Biochemist: The target is Exosporium protein C from Bacillaceae: MIASLSSNIPRTVLVGHQQAFNVCAVTSGDPDLPSRVVVTLEKPSQKDDFDLYINVGGEFIPIVFNDIGIFIFEEPVLNSCILSFITFNKAGKYLFNLDLVSDEGNIPLANLPIQVKAV

The starting antibody Fv, numbered sequentially along each chain, is: VH: EVQLVQSGAEVKKPGESLKISCKGSGYISILSFLGWVRQMPGKGLEWMGMILLLNLVKRYSPSFQGQVTISADKSITTAYLQWSSLKASDTAMYYCARALYTKDGLVFGPWGQGTLVTVSS VL: DIVMTQTPLSSPVTLGQPASISCRSSQSLLYNDKNDLLSWLQQRPGQPPRLLIYKASNRASGVPDRFSGSGAGTDFTLKISRVEAEDVGVYYCMQSLVMPETFGGGTKVEIK

In silico complex, binder last:
Amino acid sequence: MIASLSSNIPRTVLVGHQQAFNVCAVTSGDPDLPSRVVVTLEKPSQKDDFDLYINVGGEFIPIVFNDIGIFIFEEPVLNSCILSFITFNKAGKYLFNLDLVSDEGNIPLANLPIQVKAV
Amino acid sequence: EVQLVQSGAEVKKPGESLKISCKGSGYISILSFLGWVRQMPGKGLEWMGMILLLNLVKRYSPSFQGQVTISADKSITTAYLQWSSLKASDTAMYYCARALYTKDGLVFGPWGQGTLVTVSS
Amino acid sequence: DIVMTQTPLSSPVTLGQPASISCRSSQSLLYNDKNDLLSWLQQRPGQPPRLLIYKASNRASGVPDRFSGSGAGTDFTLKISRVEAEDVGVYYCMQSLVMPETFGGGTKVEIK
Repeated sequence: MIASLSSNIPRTVLVGHQQAFNVCAVTSGDPDLPSRVVVTLEKPSQKDDFDLYINVGGEFIPIVFNDIGIFIFEEPVLNSCILSFITFNKAGKYLFNLDLVSDEGNIPLANLPIQVKAV
Repeated sequence: EVQLVQSGAEVKKPGESLKISCKGSGYISILSFLGWVRQMPGKGLEWMGMILLLNLVKRYSPSFQGQVTISADKSITTAYLQWSSLKASDTAMYYCARALYTKDGLVFGPWGQGTLVTVSS
Repeated sequence: DIVMTQTPLSSPVTLGQPASISCRSSQSLLYNDKNDLLSWLQQRPGQPPRLLIYKASNRASGVPDRFSGSGAGTDFTLKISRVEAEDVGVYYCMQSLVMPETFGGGTKVEIK
């Protein structure tokens, strides 16, 4: 099985500007083995310093991190790109770690660190 | 069934370094944290911090930030707690615990058997 | 930090009688409008902590049904319907909603 995560979010964005971007998760192999995306915010204290939404099936769903700075998509992801929107409300450097994990949560498939500077 | 096995008791002098371990056995999801809890003699429990096995992200209690280092080797499902320079006030029982993150929140259990650390001159 | 306050500090109980332990948090432990992230731990003399109750009212695997948890928001209770000799120890409540995770001060249950 070959798996990848990719994103086109710019490395620098403006505070207050709604930035559209994609996150793409691709797996090659058995389509009956769906995967989940886990998003980790390096500094959990930043969890309220931005507004992040994803488009799933035409519905915009907010991504809200818990106090430990982790969000796990409840739905498995199969070979798709997710249109996303983020607005930073505070200037700073933000590091998100995205991990693609088998649906059973026992096999790491891919990792994508995303660093964004909001100015 | 998940079990956590900790390294044995330690007797050290102030200023010495120490690294203790907590090894998970059985099936442990990589969405698990391995965390450390201190119990000073005759006192209650204090959460020190934890590490996520998936990506090795660390979360420290503010009281312990900079006082200890938490690390892990996910290939052997082992977390570590490390001091660069022990103090007599570090004398305590140290427990590790697995925290499983789910959509329903974070739940702590099972717990390791404990590692007694004694620091005396 | 969320402060967890337990009462009583000590609970001497006649064998076979009920025991009740209270835990109050300084803020609501409700997560996603669904689950209170409150756990109860048992620490028998000389042993590590053991999970008894999670999410306020769910018994962990292998825990006898004489242990029950109740409550919501900021006020929680652990009950032991009929105390047995093996129930001697210290009981802690613990919240896992807000980092740093915090514990109550403990309640010692003993046979009188």

All structures and outcomes here are computed predictions, with no experimental measurement behind them.

What happens with heavy L54W + R59L + Y101K?

Structural biologist: The modelled interface deteriorates sharply, so the start remains the working design. There, heavy L54 rests against target V38, D99 and V101, heavy R59 hydrogen-bonds to the backbone of target L41 and I68, and heavy Y101 bonds to target N66 while covering I70 and I72. The candidate cannot be placed reliably on the target, and the damage cannot be divided among its replacements.

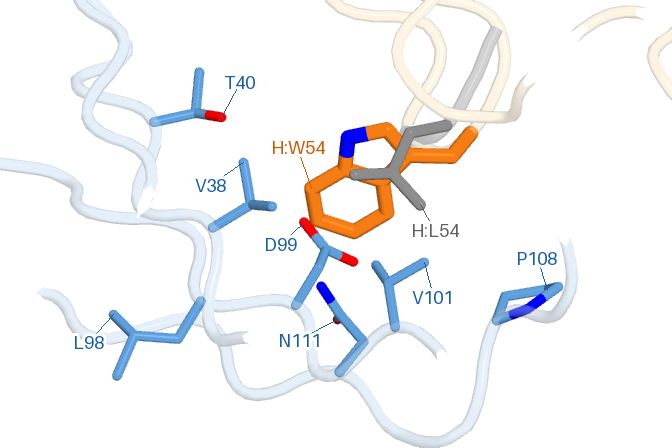
Heavy L54W is overlaid on the earlier pose near target V38, D99 and V101, with the old side chain gray, the new one orange and target residues blue. Dashes in these pictures mark polar contacts in a single prediction; a bond that most other predictions lack is treated as absent in the text.

Biochemist: How does heavy K103R fare?

Structural biologist: It is predicted to be harmful and is dropped. The lysine lies against target E74, an acidic neighbour suited to a positive side chain. Arginine keeps that charge, yet gives no dependable binding geometry. Its broader tip may fit less well, though the contacts do not settle this.

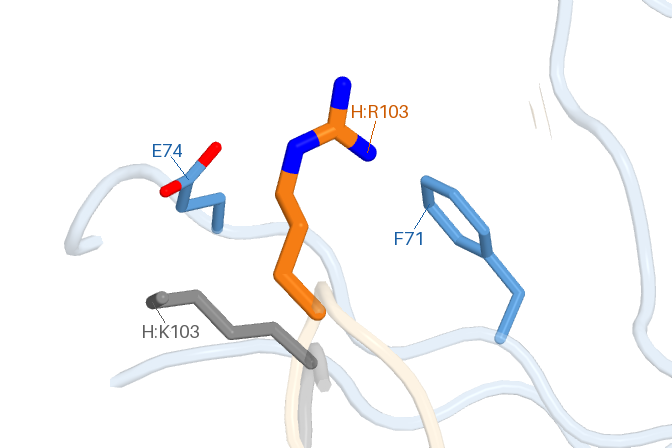
Heavy K103R is shown with target F71 and E74.

Biochemist: And heavy R59G?

Structural biologist: The modelled interface deteriorates severely, so arginine stays. Besides bonding to the target backbone at L41 and I68, it leans on target P44. Glycine has no side chain to do either job and also makes the chain more flexible, which may be why the candidate's placement becomes uncertain.

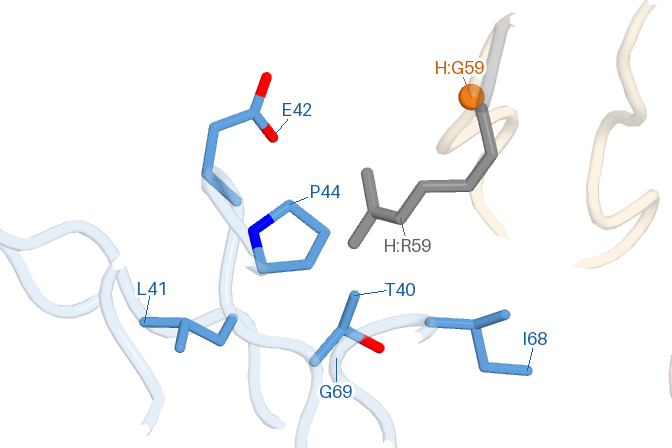
Heavy R59G is overlaid on the earlier pose beside target L41, P44 and I68.

Biochemist: What about heavy Y27T + heavy I30V + light V98K?

Structural biologist: The modelled interface improves, and this becomes the working design. Heavy Y27 only grazes target E104, G105 and N106, and threonine makes no lasting contact. Heavy I30 touches target V101, N106, I107 and P108, whereas the smaller valine keeps just P108. Light position 98 brushes target D67 before and after. Lysine could complement that acid's charge, but no single replacement can take the credit.

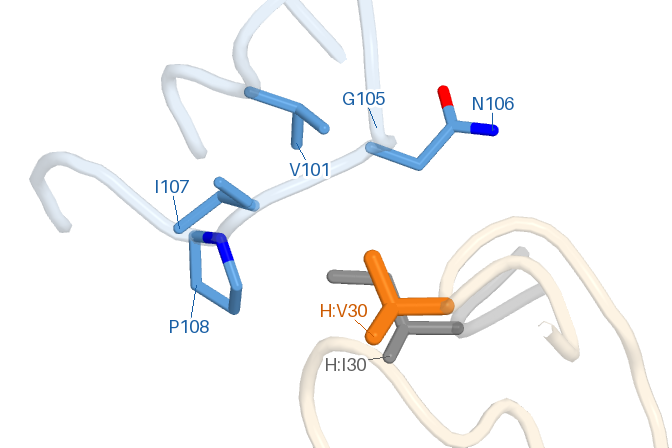
Heavy I30V appears with target V101, N106, I107 and P108.

Biochemist: What does heavy R59L do on its own?

Structural biologist: It is predicted to be very harmful and is not kept. Leucine offers hydrophobic bulk, but its side chain cannot donate the hydrogen bonds that arginine makes to the backbone of target L41 and I68. No trustworthy pose emerges. Together with the glycine result, this suggests that the site needs arginine's reach and polar tip.

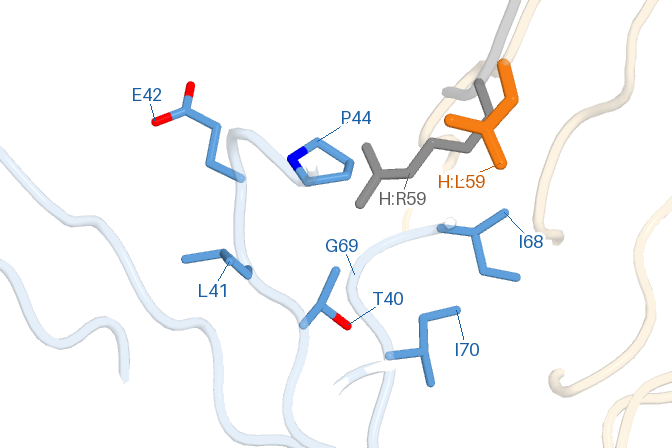
Heavy R59L is drawn among target L41, E42, P44 and I68.

Biochemist: How about heavy V30T?

Structural biologist: The modelled interface is about as good as before, and the working design keeps valine. Threonine has a similar branched shape and preserves the contact with target P108, while adding a hydrogen bond to the backbone of target N106. That bond may only repay the cost of taking a hydroxyl out of water.

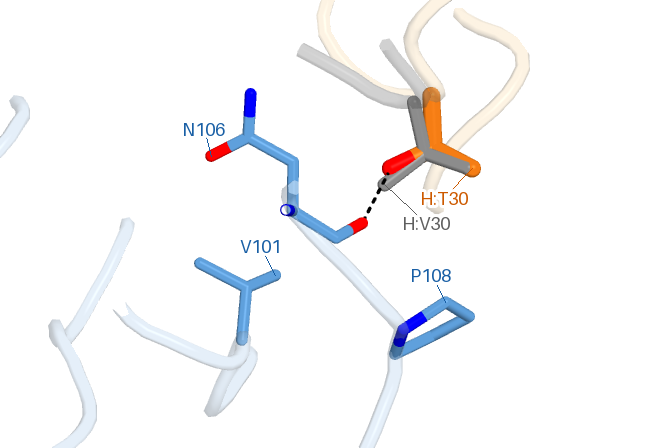
Heavy V30T is shown beside target V101, N106 and P108.

Biochemist: What follows from light L97R?

Structural biologist: This replacement is predicted to be helpful and is carried forward. The leucine, in the third light-chain binding loop, has no consistent partner on the target. Arginine just reaches target D67. The contact is slight, but opposite charges attract over a distance, so the benefit may be electrostatic.

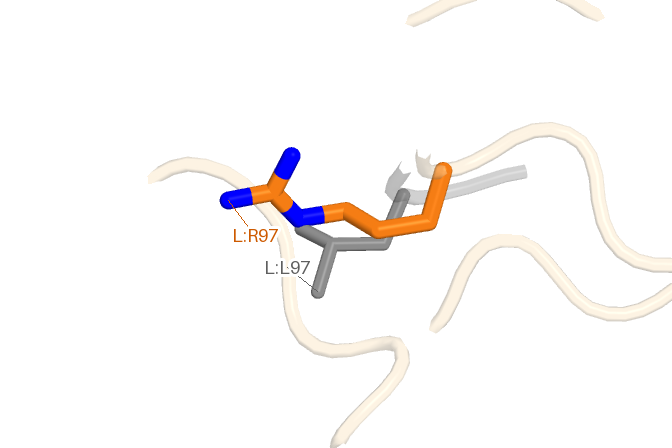
Light L97R is shown with no target residue close enough to be drawn.

Biochemist: What is the result for heavy L54M?

Structural biologist: The modelled interface deteriorates greatly, and leucine is retained. Methionine still meets target V38 and V101 but loses D99, and the antibody shifts on the target. Hydrogen bonds also disappear from heavy S29 to target N106 and from heavy R59 to the backbone of target E42. Leucine's branched shape seems to seat this region in a way that a flexible, unbranched chain does not.

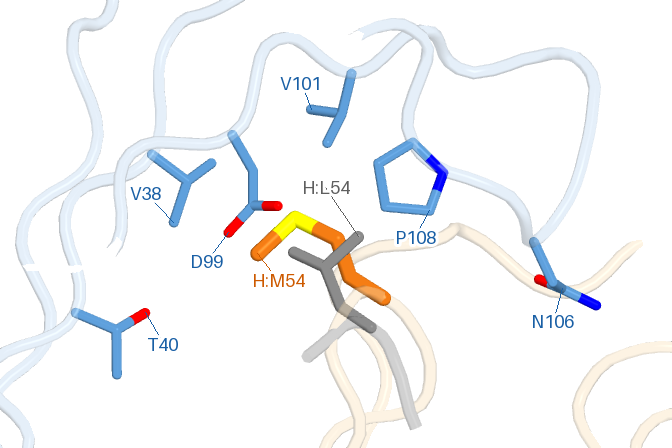
Heavy L54M appears with target V38, D99, V101 and N106.

Biochemist: And heavy Y101L?

Structural biologist: The modelled interface improves, so leucine joins the working design. At this position in the third heavy-chain binding loop, tyrosine hydrogen-bonds to target N66 and lies against I68, I70 and I72. Leucine gives up the bond and the I68 contact but still meets I70 and I72. A compact aliphatic group may suit those strand isoleucines better, although the contacts alone do not explain the gain.

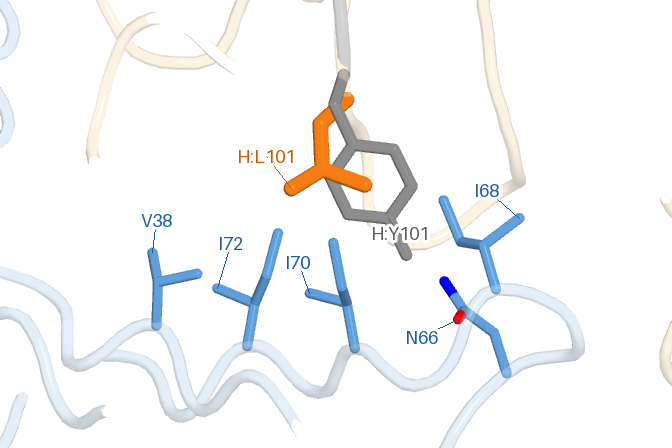
Heavy Y101L is drawn with target N66, I68, I70 and I72.

Biochemist: How does the candidate with heavy L31V + F33N + L101V do?

Structural biologist: The combination is predicted to be very harmful and is set aside. Heavy position 31 trades target N106 for V38 and I72, and valine at heavy 101 still reaches target I70 and I72. Heavy F33 covers target I68 and I70, whereas asparagine hardly reaches I68.

Elsewhere, heavy L52 and R59 gain packing against target I70 and I68, respectively. However, heavy N55 loses its hydrogen bond to target D99, and light M99 leaves target I68. Light R97 loses the salt bridge it makes to target D67 in the working design and ends up near the like-charged target K47. Removing an aromatic ring from a hydrophobic patch is a plausible cause, but its effect is not isolated.

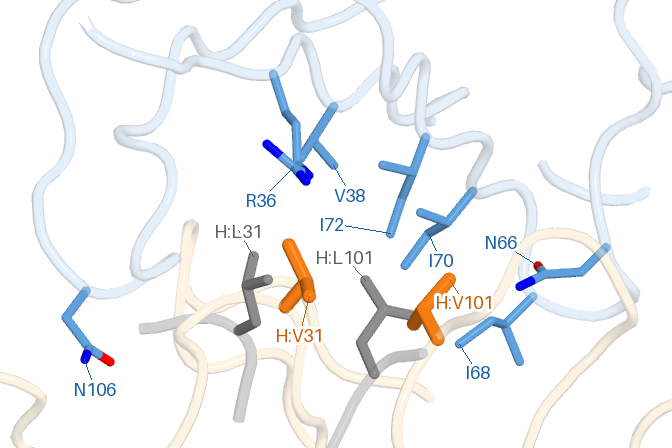
Heavy L101V and L31V are shown with target V38, I70, I72 and N106.

Biochemist: What about heavy S29Y + L54F + T102F?

Structural biologist: There is a large deterioration in the modelled interface, and the working design stands. Heavy S29 hydrogen-bonds to target N106, heavy L54 nestles among target V38, D99, V101 and P108, and heavy T102 skims target I72. Aromatic rings at all these positions could crowd the interface, but without a reliable structure for the candidate that remains a guess.

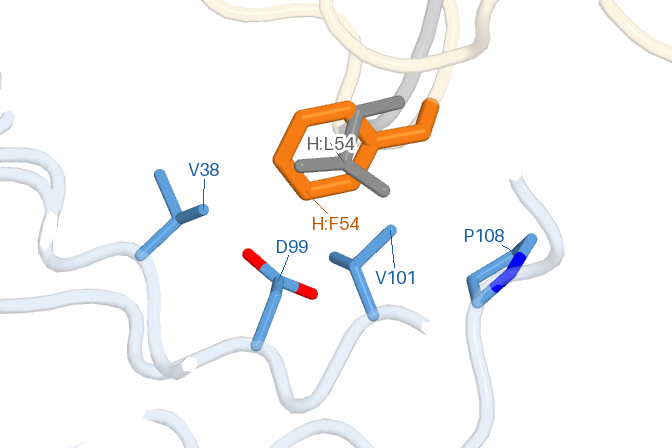
Heavy L54F appears beside target V38, D99, V101 and P108.

Biochemist: What comes of heavy L52V + heavy R59S + light K98I?

Structural biologist: Together they are predicted to be strongly harmful, and none is kept. Heavy L52 and light K98 have only glancing contacts, with target I70 and D67 respectively. Heavy R59 bonds to the target backbone at L41, E42 and I68, a span serine is too short to cover. The new arrangement is unresolved. Losing arginine fits the earlier results at that position, though the other replacements may contribute.

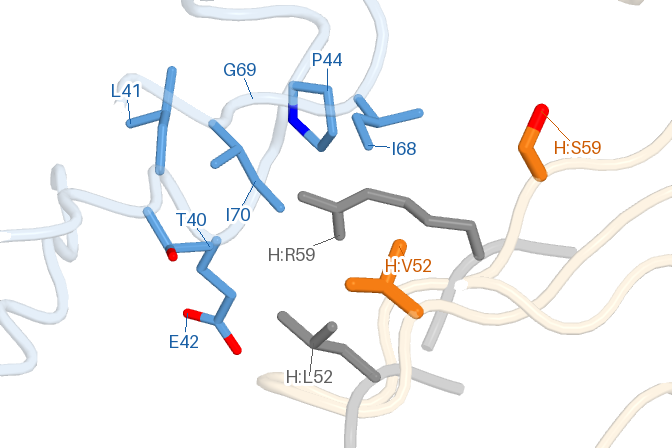
Heavy R59S and L52V are drawn with target L41, E42, I68 and I70.

Biochemist: And heavy F33Y?

Structural biologist: The modelled interface deteriorates drastically, so phenylalanine stays. Its ring sits against target I68 and I70. Tyrosine adds only a hydroxyl, yet the candidate finds no convincing pose. There may be no room for that group, or no polar partner for it among the isoleucines.

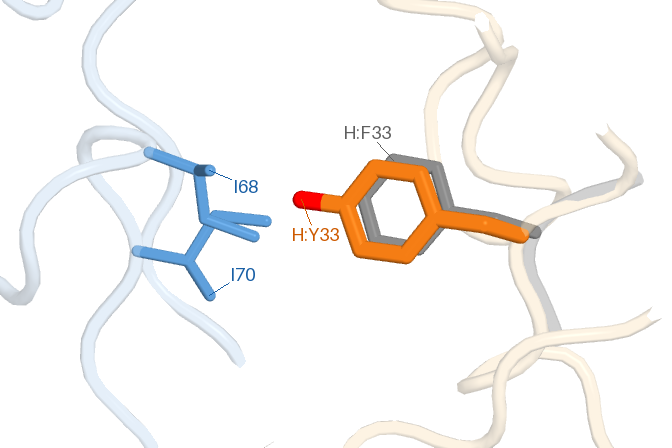
Heavy F33Y is overlaid on the earlier pose next to target I68 and I70.

Biochemist: What does heavy L54W do by itself?

Structural biologist: It is predicted to be very harmful and is left behind. Tryptophan keeps target V38, D99 and P108, loses V101 and reaches I70, while heavy V30 picks up target V101 and I107. Added contacts need not mean a better fit, and the large ring probably suits this spot less well than leucine does.

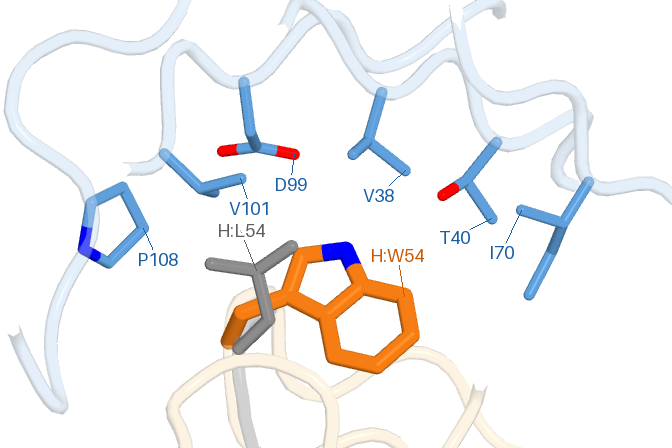
Heavy L54W is shown among target V38, I70, D99, V101 and P108.

Biochemist: How does light K98Q compare?

Structural biologist: It is predicted to be harmless but brings no clear gain, so lysine remains. Both side chains only brush target D67. A positive charge here therefore looks dispensable, at least with light R97 next door.

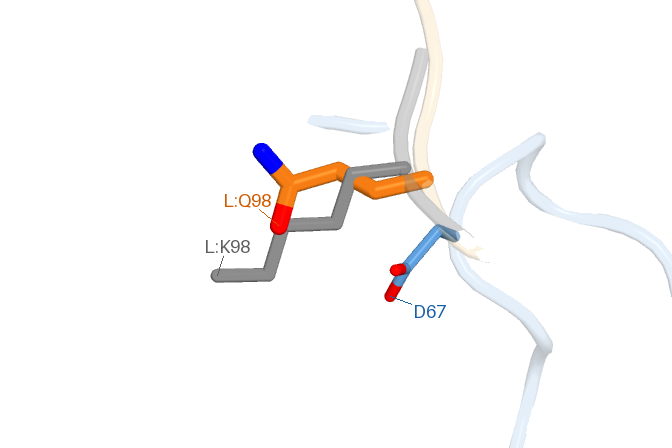
Light K98Q appears with target D67.

Biochemist: What happens with heavy L54H?

Structural biologist: The modelled interface deteriorates steeply, and the working design is unchanged. Histidine puts a flat, polar ring where leucine fits against target V38, D99, V101 and P108, and the resulting complex is too uncertain to interpret. Considered alongside methionine and tryptophan, it suggests that this site depends on shape as well as hydrophobicity.

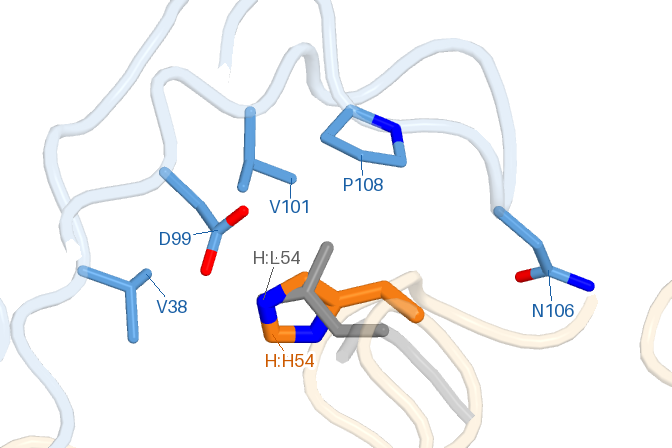
Heavy L54H is drawn beside target V38, D99, V101 and P108.

Biochemist: And light E101Y?

Structural biologist: It is predicted to be helpful and enters the working design. Glutamate makes no persistent target contact, while tyrosine lightly touches target I68. Nearby, light M99 gains a backbone hydrogen bond to target D67, and light R97 loses its salt bridge to that residue. Removing a negative charge near an acidic target loop may help, as may the local rearrangement.

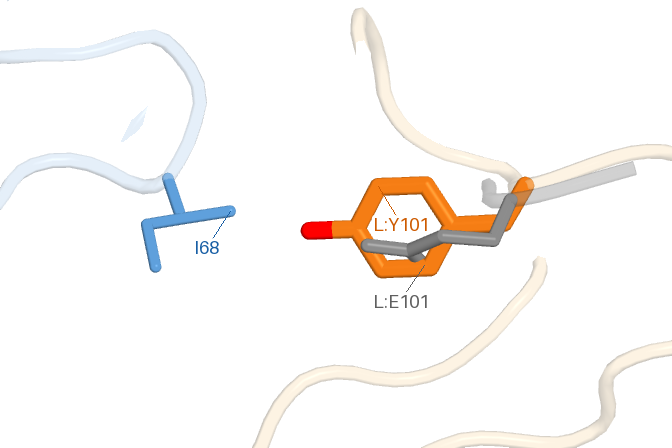
Light E101Y is shown next to target I68.

Biochemist: Which design comes out best overall?

Structural biologist: The one carrying heavy Y27T + I30V + Y101L and light L97R + V98K + E101Y. Its modelled interface improves greatly on the start and is predicted with confidence. Its sequence is: VH: EVQLVQSGAEVKKPGESLKISCKGSGTISVLSFLGWVRQMPGKGLEWMGMILLLNLVKRYSPSFQGQVTISADKSITTAYLQWSSLKASDTAMYYCARALLTKDGLVFGPWGQGTLVTVSS VL: DIVMTQTPLSSPVTLGQPASISCRSSQSLLYNDKNDLLSWLQQRPGQPPRLLIYKASNRASGVPDRFSGSGAGTDFTLKISRVEAEDVGVYYCMQSRKMPYTFGGGTKVEIK

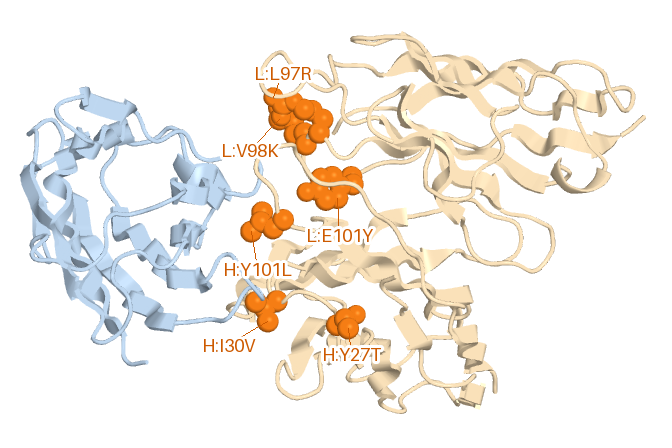
The whole final complex is shown with the target pale blue, the binder pale orange and the side chains that differ from the start as orange spheres.

Biochemist: So what does this target want from a binder?

Structural biologist: The predictions favor closely fitted hydrophobic side chains bordered by hydrogen bonds. That means leucine at heavy 54 against target V38, D99, V101 and P108, phenylalanine at heavy 33 against target I68 and I70, and arginine at heavy 59 to reach the target backbone at L41, E42 and I68. Leucine is preferred to tyrosine at heavy 101, over target I70 and I72, and lysine to arginine at heavy 103, beside target E74. Heavy S29 bonds to target N106 and heavy N55 to target T40 and D99, though neither is varied alone.

Near target D67 and I68, the predictions favor arginine at light 97 and tyrosine at light 101. They leave some freedom at the edges, with valine or threonine at heavy 30 and lysine or glutamine at light 98. They argue against shortening heavy R59, making heavy F33 more polar, or exchanging heavy L54 for a ring or even for methionine.